The target was a helix-turn-helix protein from Microbacteriaceae.

Target sequence: MTTTIRVGKFRDLGAIIKAVRESRGIRQEDLAEQLAMSRNYLQDLEKGKPTLYITRLFRAMNVLGITVSVTYTLKREIHPPAERPEAPEAIDRD

Starting nanobody binder, numbered sequentially along the chain: DVQLVESGGGLVQPGGSLRLSCAASESIAGIAILAWYRQGPGEQRELVAVIFSSGSTNYADSVKGRFTISRDNAKNMVYLLMSNLRPEDTAVYYCNRLAYRPWGQGTQVTVSS

Predicted complex (target, then binder):
């Protein structure tokens, strides 16, 4: 299922990231580890806490009437009972 | 786990209006994105409208200007106000968060044809 959503605020982009992560059954800590970032940093990203650079980027785009659209595929399934057991420790602290 | 129950569907004439309701079993204040979907006969389920916790909304092109999504965090409710209904709006309507969740039973909207 492909979905396109227009984003006028960086905060809403973070919300989409969270929604897509959750729809795929990926825990926040597991995604943070995959991306080589702290869980707190990923949490701030999903809450839409922008850096100054990002704030200025969105300001410039909004003033110029430039819109951003995000297209993503949402999996329609609900977590099948055993989908995650294979890899939980493979990516951890080891 | 938040359960979402849809209601307010019914039979309506073309050009008519309905308001769908979605009651949540727990607080929705922390849910960043809530949405209405629909599935017509023999069709895939499609996204109709989204509302972010920021208040931002998005609509499918087929319903822009006719449908309004809203959320009432105090009542744990999500609404879809549908105006100027058309036969092609006939579908089962579902409320859900964008995060993984089982689908509810939905609520049937039939625009007479």
């Amino acid at each position: 299922m492909t979905t396109t959503i227009r984003v006028g605020k960086f905060r809403d982009l973070g919300a989409i990231i969270k929604a897509v992560r959750e729809s795929r059954g990926i825990r926040q800590e597991d995604l943070a580890e995959q991306l080589a970032m702290s869980r707190n940093y990923l949490q701030d990203l999903e809450k839409g806490k922008p850096t100054l650079y990002i704030t200025r980027l969105f300001r410039a785009m909004n003033v110029l009437g430039i819109t951003v659209s995000v297209t993503y595929t949402l999996k329609r399934e609900i977590h099948p009972p055993a989908e995650r057991p294979e890899a939980p420790e493979a990516i951890d602290r080891d | 786990d938040v359960q979402l129950v849809e209601s307010g569907g019914g039979l309506v004439q073309p050009g008519g209006s309905l308001r769908l309701s979605c009651a949540a079993s727990e607080s929705i204040a922390g849910i960043a994105i809530l949405a209405w979907y629909r599935q017509g006969p023999g069709e895939q389920r499609e996204l109709v409208a989204v509302i972010f916790s920021s208040g931002s909304t998005n609509y499918a092109d087929s319903v822009k200007g006719r449908f309004t999504i809203s959320r009432d965090n105090a009542k744990n409710m999500v609404y879809l106000l549908m105006s100027n209904l058309r036969p092609e709006d006939t579908a089962v309507y579902y409320c859900n968060r964008l995060a993984y969740r089982p689908w509810g039973q939905g609520t049937q909207v039939t625009v007479s044809s």

All structures and changes in binding described here were computed, not measured.

S54N, in the binder's CDR2, greatly weakened predicted binding. The serine had rested against target R11 and hydrogen-bonded to target D12, both in a helix, whereas the mutant could not be placed reliably on the target. Asparagine can also donate hydrogen bonds, but its longer amide may not have fitted where the small hydroxyl did.

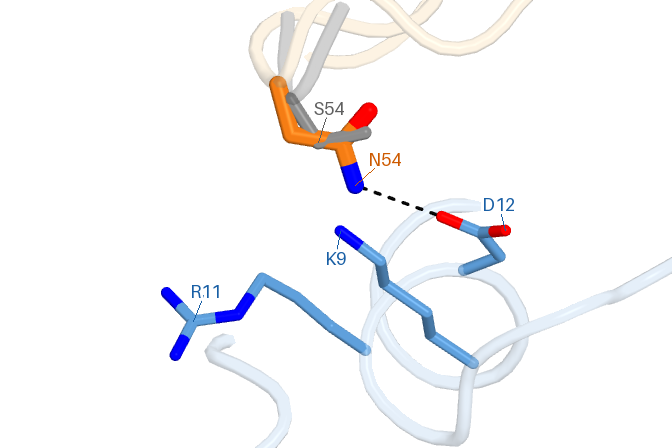
S54N beside target K9, R11 and D12, with the old side chain gray, the new one orange and the target's residues blue. Each close-up shows one of several predicted models, with close polar atoms joined by dashes; the text counts only contacts that most of the models share.

With I33S+Y100E, the binder was predicted to rank far below the working design, still the starting sequence. I33 in CDR1 had lain against target A15 and I16, while Y100 in CDR3 had no consistent partner. No dependable complex emerged. Losing a hydrophobic contact was a plausible cause, although the added charge could also have contributed.

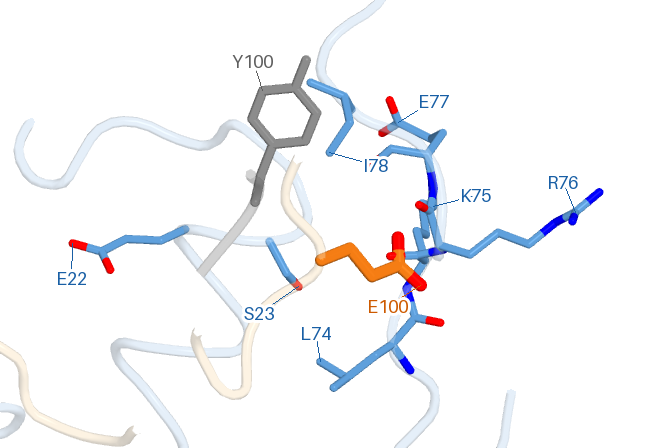
Y100E laid onto the earlier pose, near target E22, S23 and L74 to I78.

In this binder, A99H boosted predicted binding. The CDR3 alanine had only grazed target A19 and S23. In a shifted pose, histidine reached the strand residues T3, Y72 and L74 and hydrogen-bonded to Y72, while the backbone of binder S54 gained a hydrogen bond to target K9. A ring offering both flat surface and polar nitrogens apparently suited this partly polar patch. The mutant became the working design.

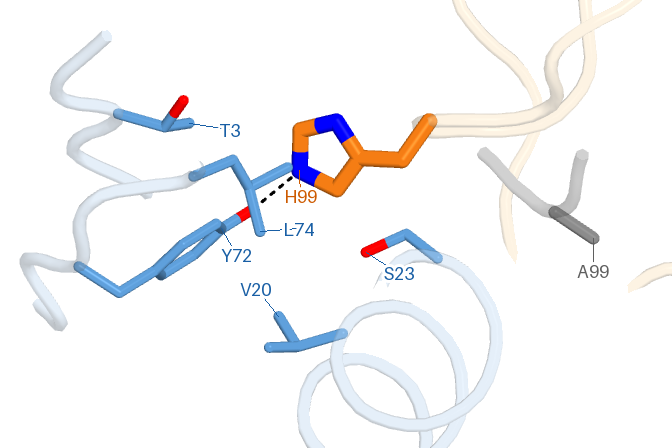
A99H with the old binder laid onto the new pose, among target T3, V20, S23, Y72 and L74.

Modelling suggested that A29S left recognition of the target about the same. Neither side chain at this CDR1 position made a lasting contact. The pose moved and binder framework residue R45 met target H79, without evident benefit, so A29 was kept.

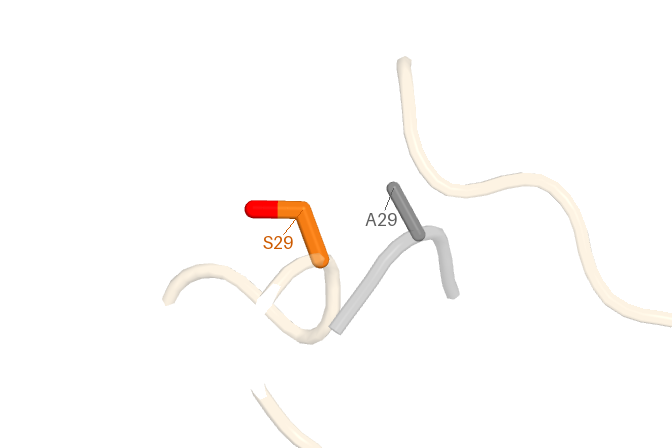
A29S, with no target residue close enough to be drawn.

H99Y took predicted binding down relative to the working design. Tyrosine still touched target T3 and Y72 and added V20, but lost L74 and the hydrogen bond to Y72. As the binder shifted, its I33, L98 and Y100 gained contacts and its S54 lost the bond to target K9. The snug polar fit of histidine seemed to be worth more than the added contacts.

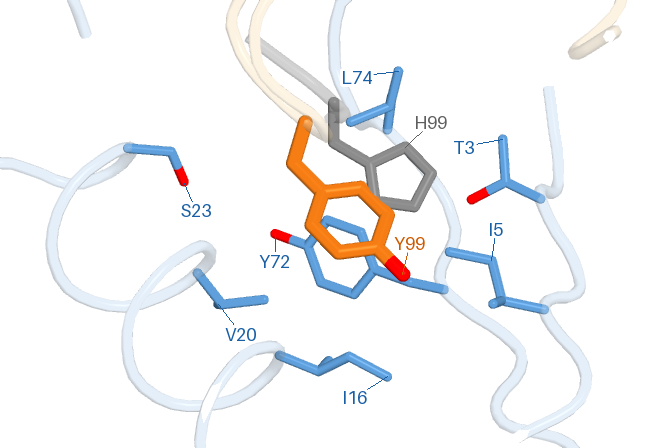
H99Y with the old binder laid onto the new pose, near target T3, V20, Y72 and L74.

S54G in the binder weakened predicted binding. Glycine merely brushed target K9 and R11, and the hydrogen bonds to K9 and D12 disappeared. Since both enlarging the serine to an amide and removing its side chain had been unfavorable, the site appeared to prefer a compact hydroxyl.

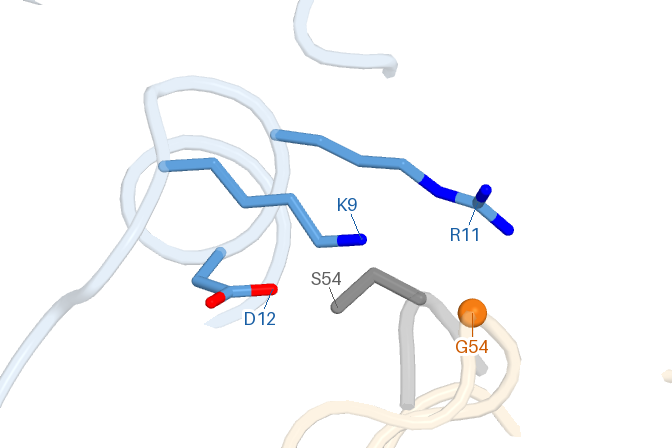
S54G beside target K9, R11 and D12.

With I33H, the binder was expected to rank far below the working design. Isoleucine had covered target A15 and I16, whereas histidine sat against A15 and A19 in an altered pose. A flat, polar ring was probably a poor replacement for a branched hydrocarbon on this nonpolar helix face.

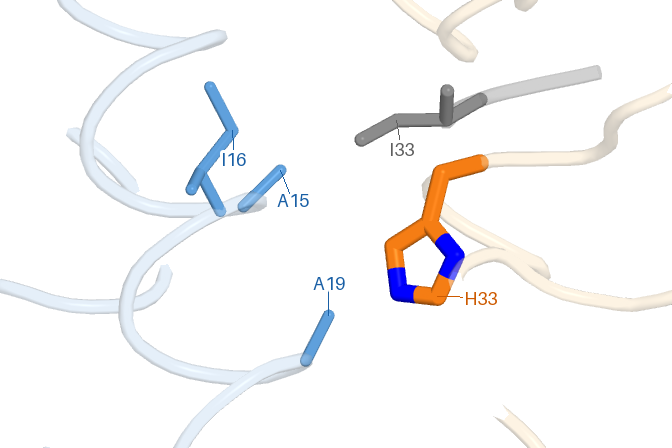
I33H facing target A15, I16 and A19.

S53Y+L98K sharply reduced predicted binding. In CDR2, S53 had scarcely reached target R11, and tyrosine instead contacted A15 and hydrogen-bonded to the backbone of E46. In CDR3, L98 had skimmed target I5, A19 and Y72, and lysine skimmed T3, I5 and Y72. The bulky ring may have displaced the binder, or the charge may have been costly in largely nonpolar surroundings; the two effects could not be separated.

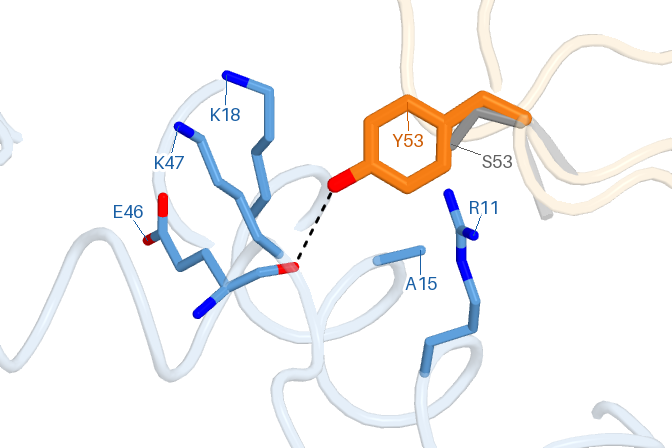
S53Y with the old binder laid onto the new pose, near target R11, A15 and E46.

Modelling suggested that S54T+T57V enhanced recognition of the target. Threonine preserved the serine's interactions with target K9, R11 and D12 and also nestled against K9, plausibly through its extra methyl group. Position 57, also in CDR2, had no stable contact before or after. The contacts pointed to T54, but neither substitution was tested alone, and both entered the working design.

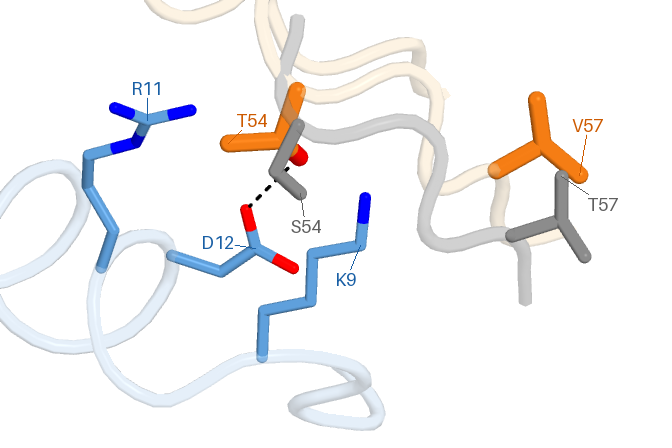
S54T+T57V near target K9, R11 and D12.

S53I+S56N took predicted binding up relative to the working design. Isoleucine leaned on target R11, whose long side chain offers nonpolar surface and with which S53 had by then no regular contact. N56 retained the serine's hydrogen bond to target D12 and added bonds to the side chain and backbone of R6, as befits an amide that both donates and accepts. The backbone of binder V57 also bonded to R6, although binder F52 lost target A15 and T54 lost its backbone bond to K9. The pair was carried forward, with the credit undivided.

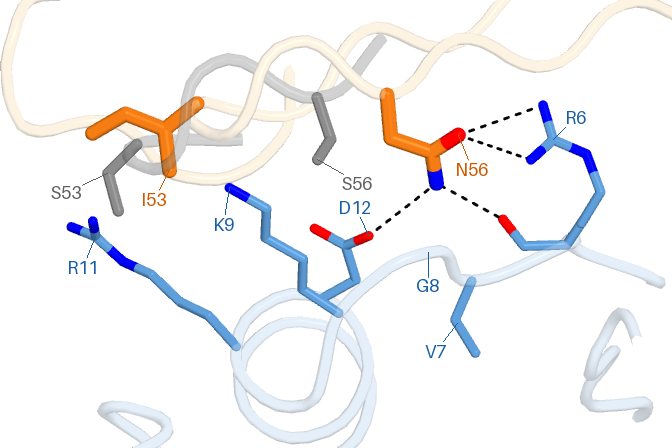
S53I+S56N beside target R6, K9, R11 and D12.

T54K+N58F in the binder's CDR2 greatly weakened predicted binding, and no trustworthy pose was found. T54 had fitted against target K9, R11 and D12, and N58 had lain along I5 and R6, hydrogen-bonding to the R6 backbone. Lysine would bring a long, positive side chain close to K9 and R11, and a phenyl ring cannot replace an amide's hydrogen bond. Either could have been responsible.

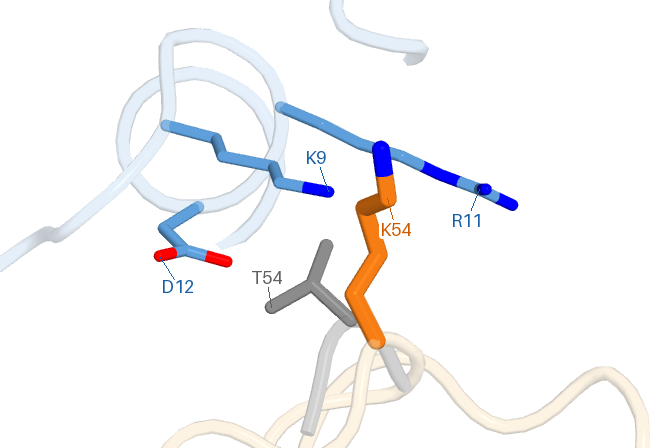
T54K laid onto the earlier pose, beside target K9, R11 and D12.

With A32W+R101M, the binder was predicted to rank far below the working design. A32 in CDR1 had only just reached target A15, whereas tryptophan pressed on A15, E46 and K47. R101 in CDR3 had formed a salt bridge with target E77 and touched I91, but neutral methionine kept only a glancing contact with E77. Crowding, the lost charge pair or both may have outweighed the new surface.

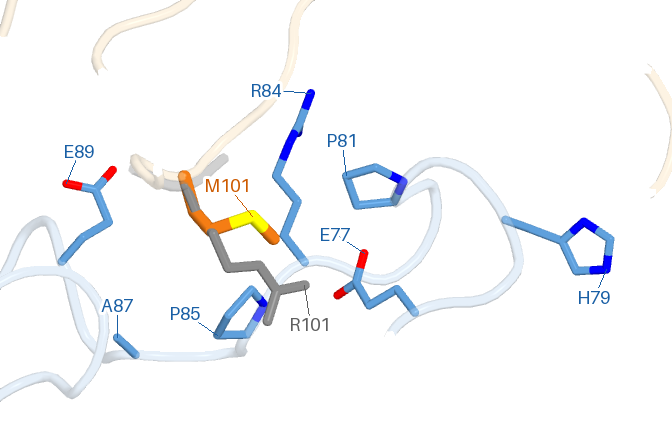
R101M near target E77, H79 and P81.

In this binder, F52Y drastically reduced predicted binding. The CDR2 phenylalanine had sat among target I5, D12 and I16, spanning a strand and a helix, and the mutant gave no credible complex. Only a hydroxyl had been added, suggesting that this niche accommodated a polar ring tip poorly.

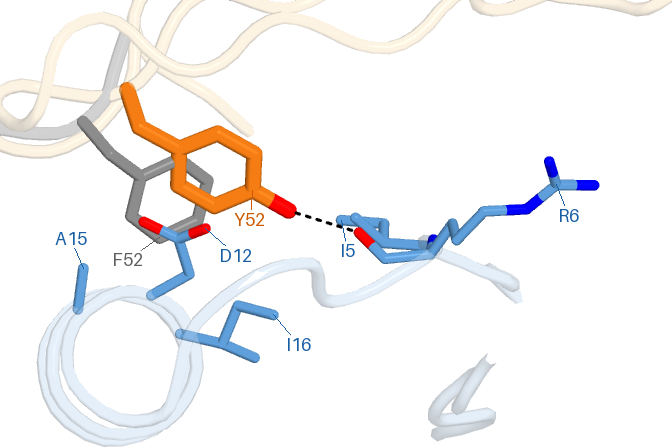
F52Y among target I5, R6, D12, A15 and I16.

Modelling suggested that I53P severely hindered recognition of the target. The contact with target R11 vanished and the pose changed. Because serine had been tolerated here with little or no contact, proline's rigid backbone and missing amide hydrogen probably also disturbed CDR2.

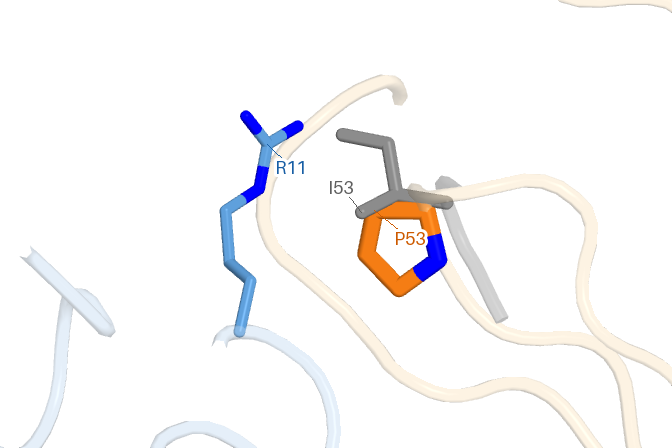
I53P beside target R11.

T54S+H99Y took predicted binding far down relative to the working design. Serine kept the hydrogen bond to target D12 but no longer lay against K9, R11 or D12. Tyrosine touched target M1 and L74, abandoning T3 and Y72, and binder V57 lost its backbone bond to R6. This agreed with the earlier preference for histidine, though the serine's share of the loss was unknown.

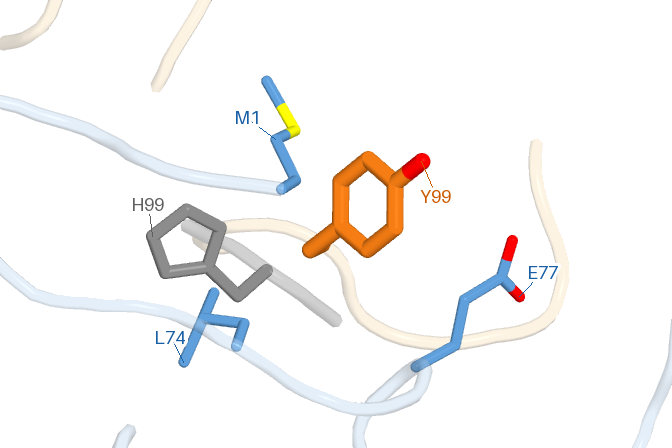
H99Y with the old binder laid onto the new pose, near target M1, L74 and E77.

L98M+R101Y in the binder greatly weakened predicted binding. Methionine contacted target Y72 in place of leucine's partner I5, and tyrosine rested on E77 without arginine's salt bridge or contact with I91. Binder H99 also lost hold of target Y72. The substitutions together seemed to have unseated CDR3.

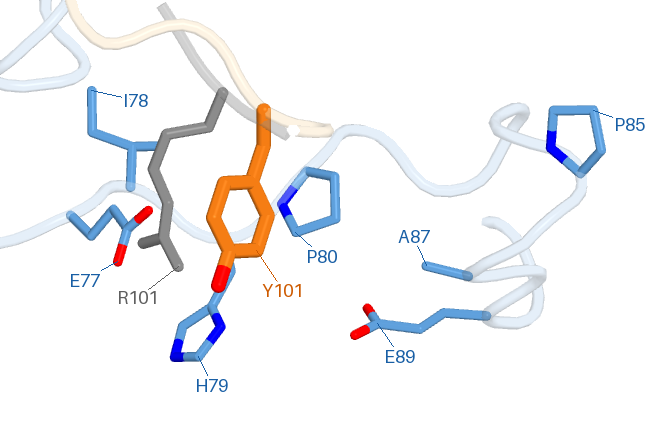
R101Y near target E77, I78 and H79.

With A32I, the binder was expected to rank far below the working design. Isoleucine made fuller contact with target A15 than alanine had, so the contacts alone did not explain the loss. The accompanying shift in pose hinted, as with tryptophan, that there was little room here.

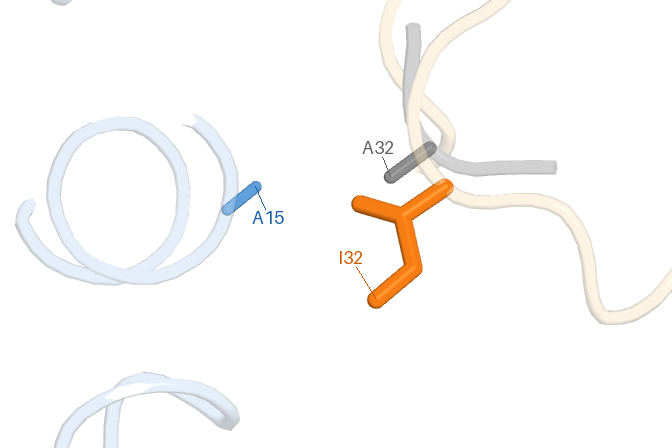
A32I beside target A15.

I33L+R97P sharply reduced predicted binding. Leucine retained target A15 but lost I16, and proline in CDR3 gave up arginine's by then marginal contact with target E22. Binder H99 left target Y72 and L74 and hydrogen-bonded to E22 instead. Leucine's different branching may have fitted the helix less well, or proline may have reshaped CDR3.

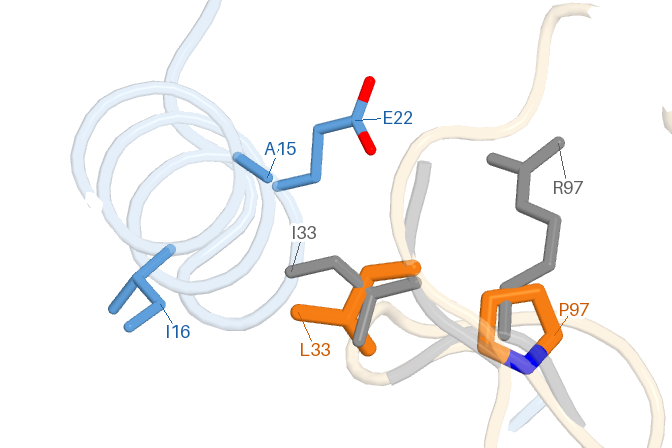
I33L+R97P near target A15, I16 and E22.

Modelling suggested that F52Y+V57G severely hindered recognition of the target. Tyrosine hydrogen-bonded to the target R6 backbone and touched D12, A15 and I16, but left I5. Binder G57 and N56 lacked the earlier bonds involving the backbone at R6, and N58 lost target I5. Gains elsewhere, including a salt bridge from binder R97 to target E22, did not compensate. The hydroxyl may have found a partner at its neighbors' expense, with glycine possibly loosening the loop.

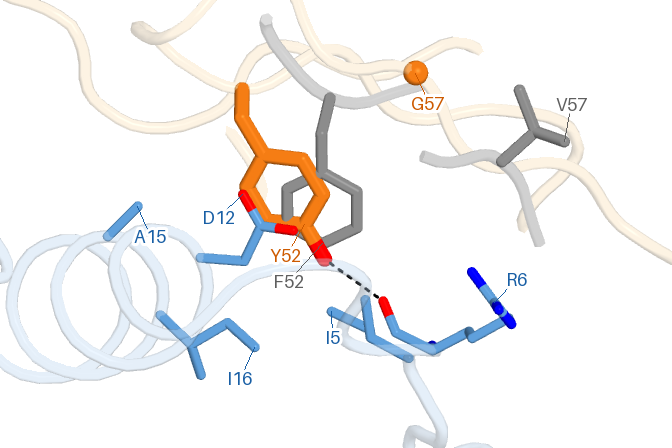
F52Y+V57G near target I5, R6, D12, A15 and I16.

The best design carried S53I+S54T+S56N+T57V+A99H and was predicted, with a confidently modelled interface, to bind far better than the starting nanobody.

Final sequence: DVQLVESGGGLVQPGGSLRLSCAASESIAGIAILAWYRQGPGEQRELVAVIFITGNVNYADSVKGRFTISRDNAKNMVYLLMSNLRPEDTAVYYCNRLHYRPWGQGTQVTVSS

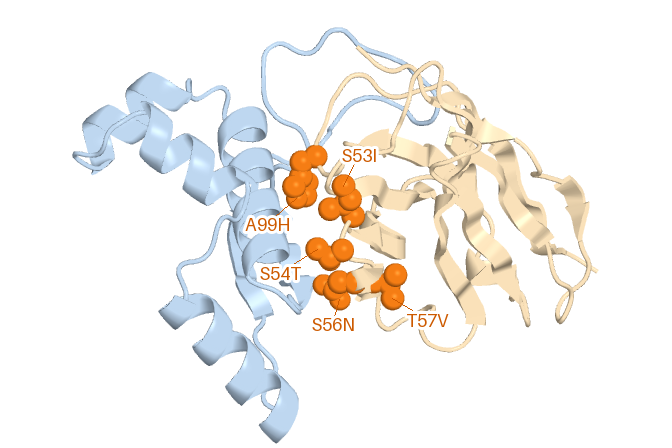
The final complex, with the target pale blue, the binder pale orange and the side chains that differ from the start as orange spheres.

The predictions favored a binder with closely fitting nonpolar side chains on target I5, A15 and I16, supplied by F52, I33 and L98. Around these, CDR2 presented a compact hydroxyl, T54, to target D12, and amides, N56 and N58, to target R6, supported by the V57 backbone and by I53 against target R11. In CDR3, the predictions favored histidine at 99 for target T3, Y72 and L74, and were consistent with keeping a positive charge at 101 for target E77, although R101 was never changed alone.

They disfavored bulk at binder position 32, polar residues at 33, tyrosine at 52 or 99, proline at 53, and glycine or long side chains at 54. Added contacts were seldom expected to help when they came at the cost of the existing hydrogen bonds and hydrophobic fit.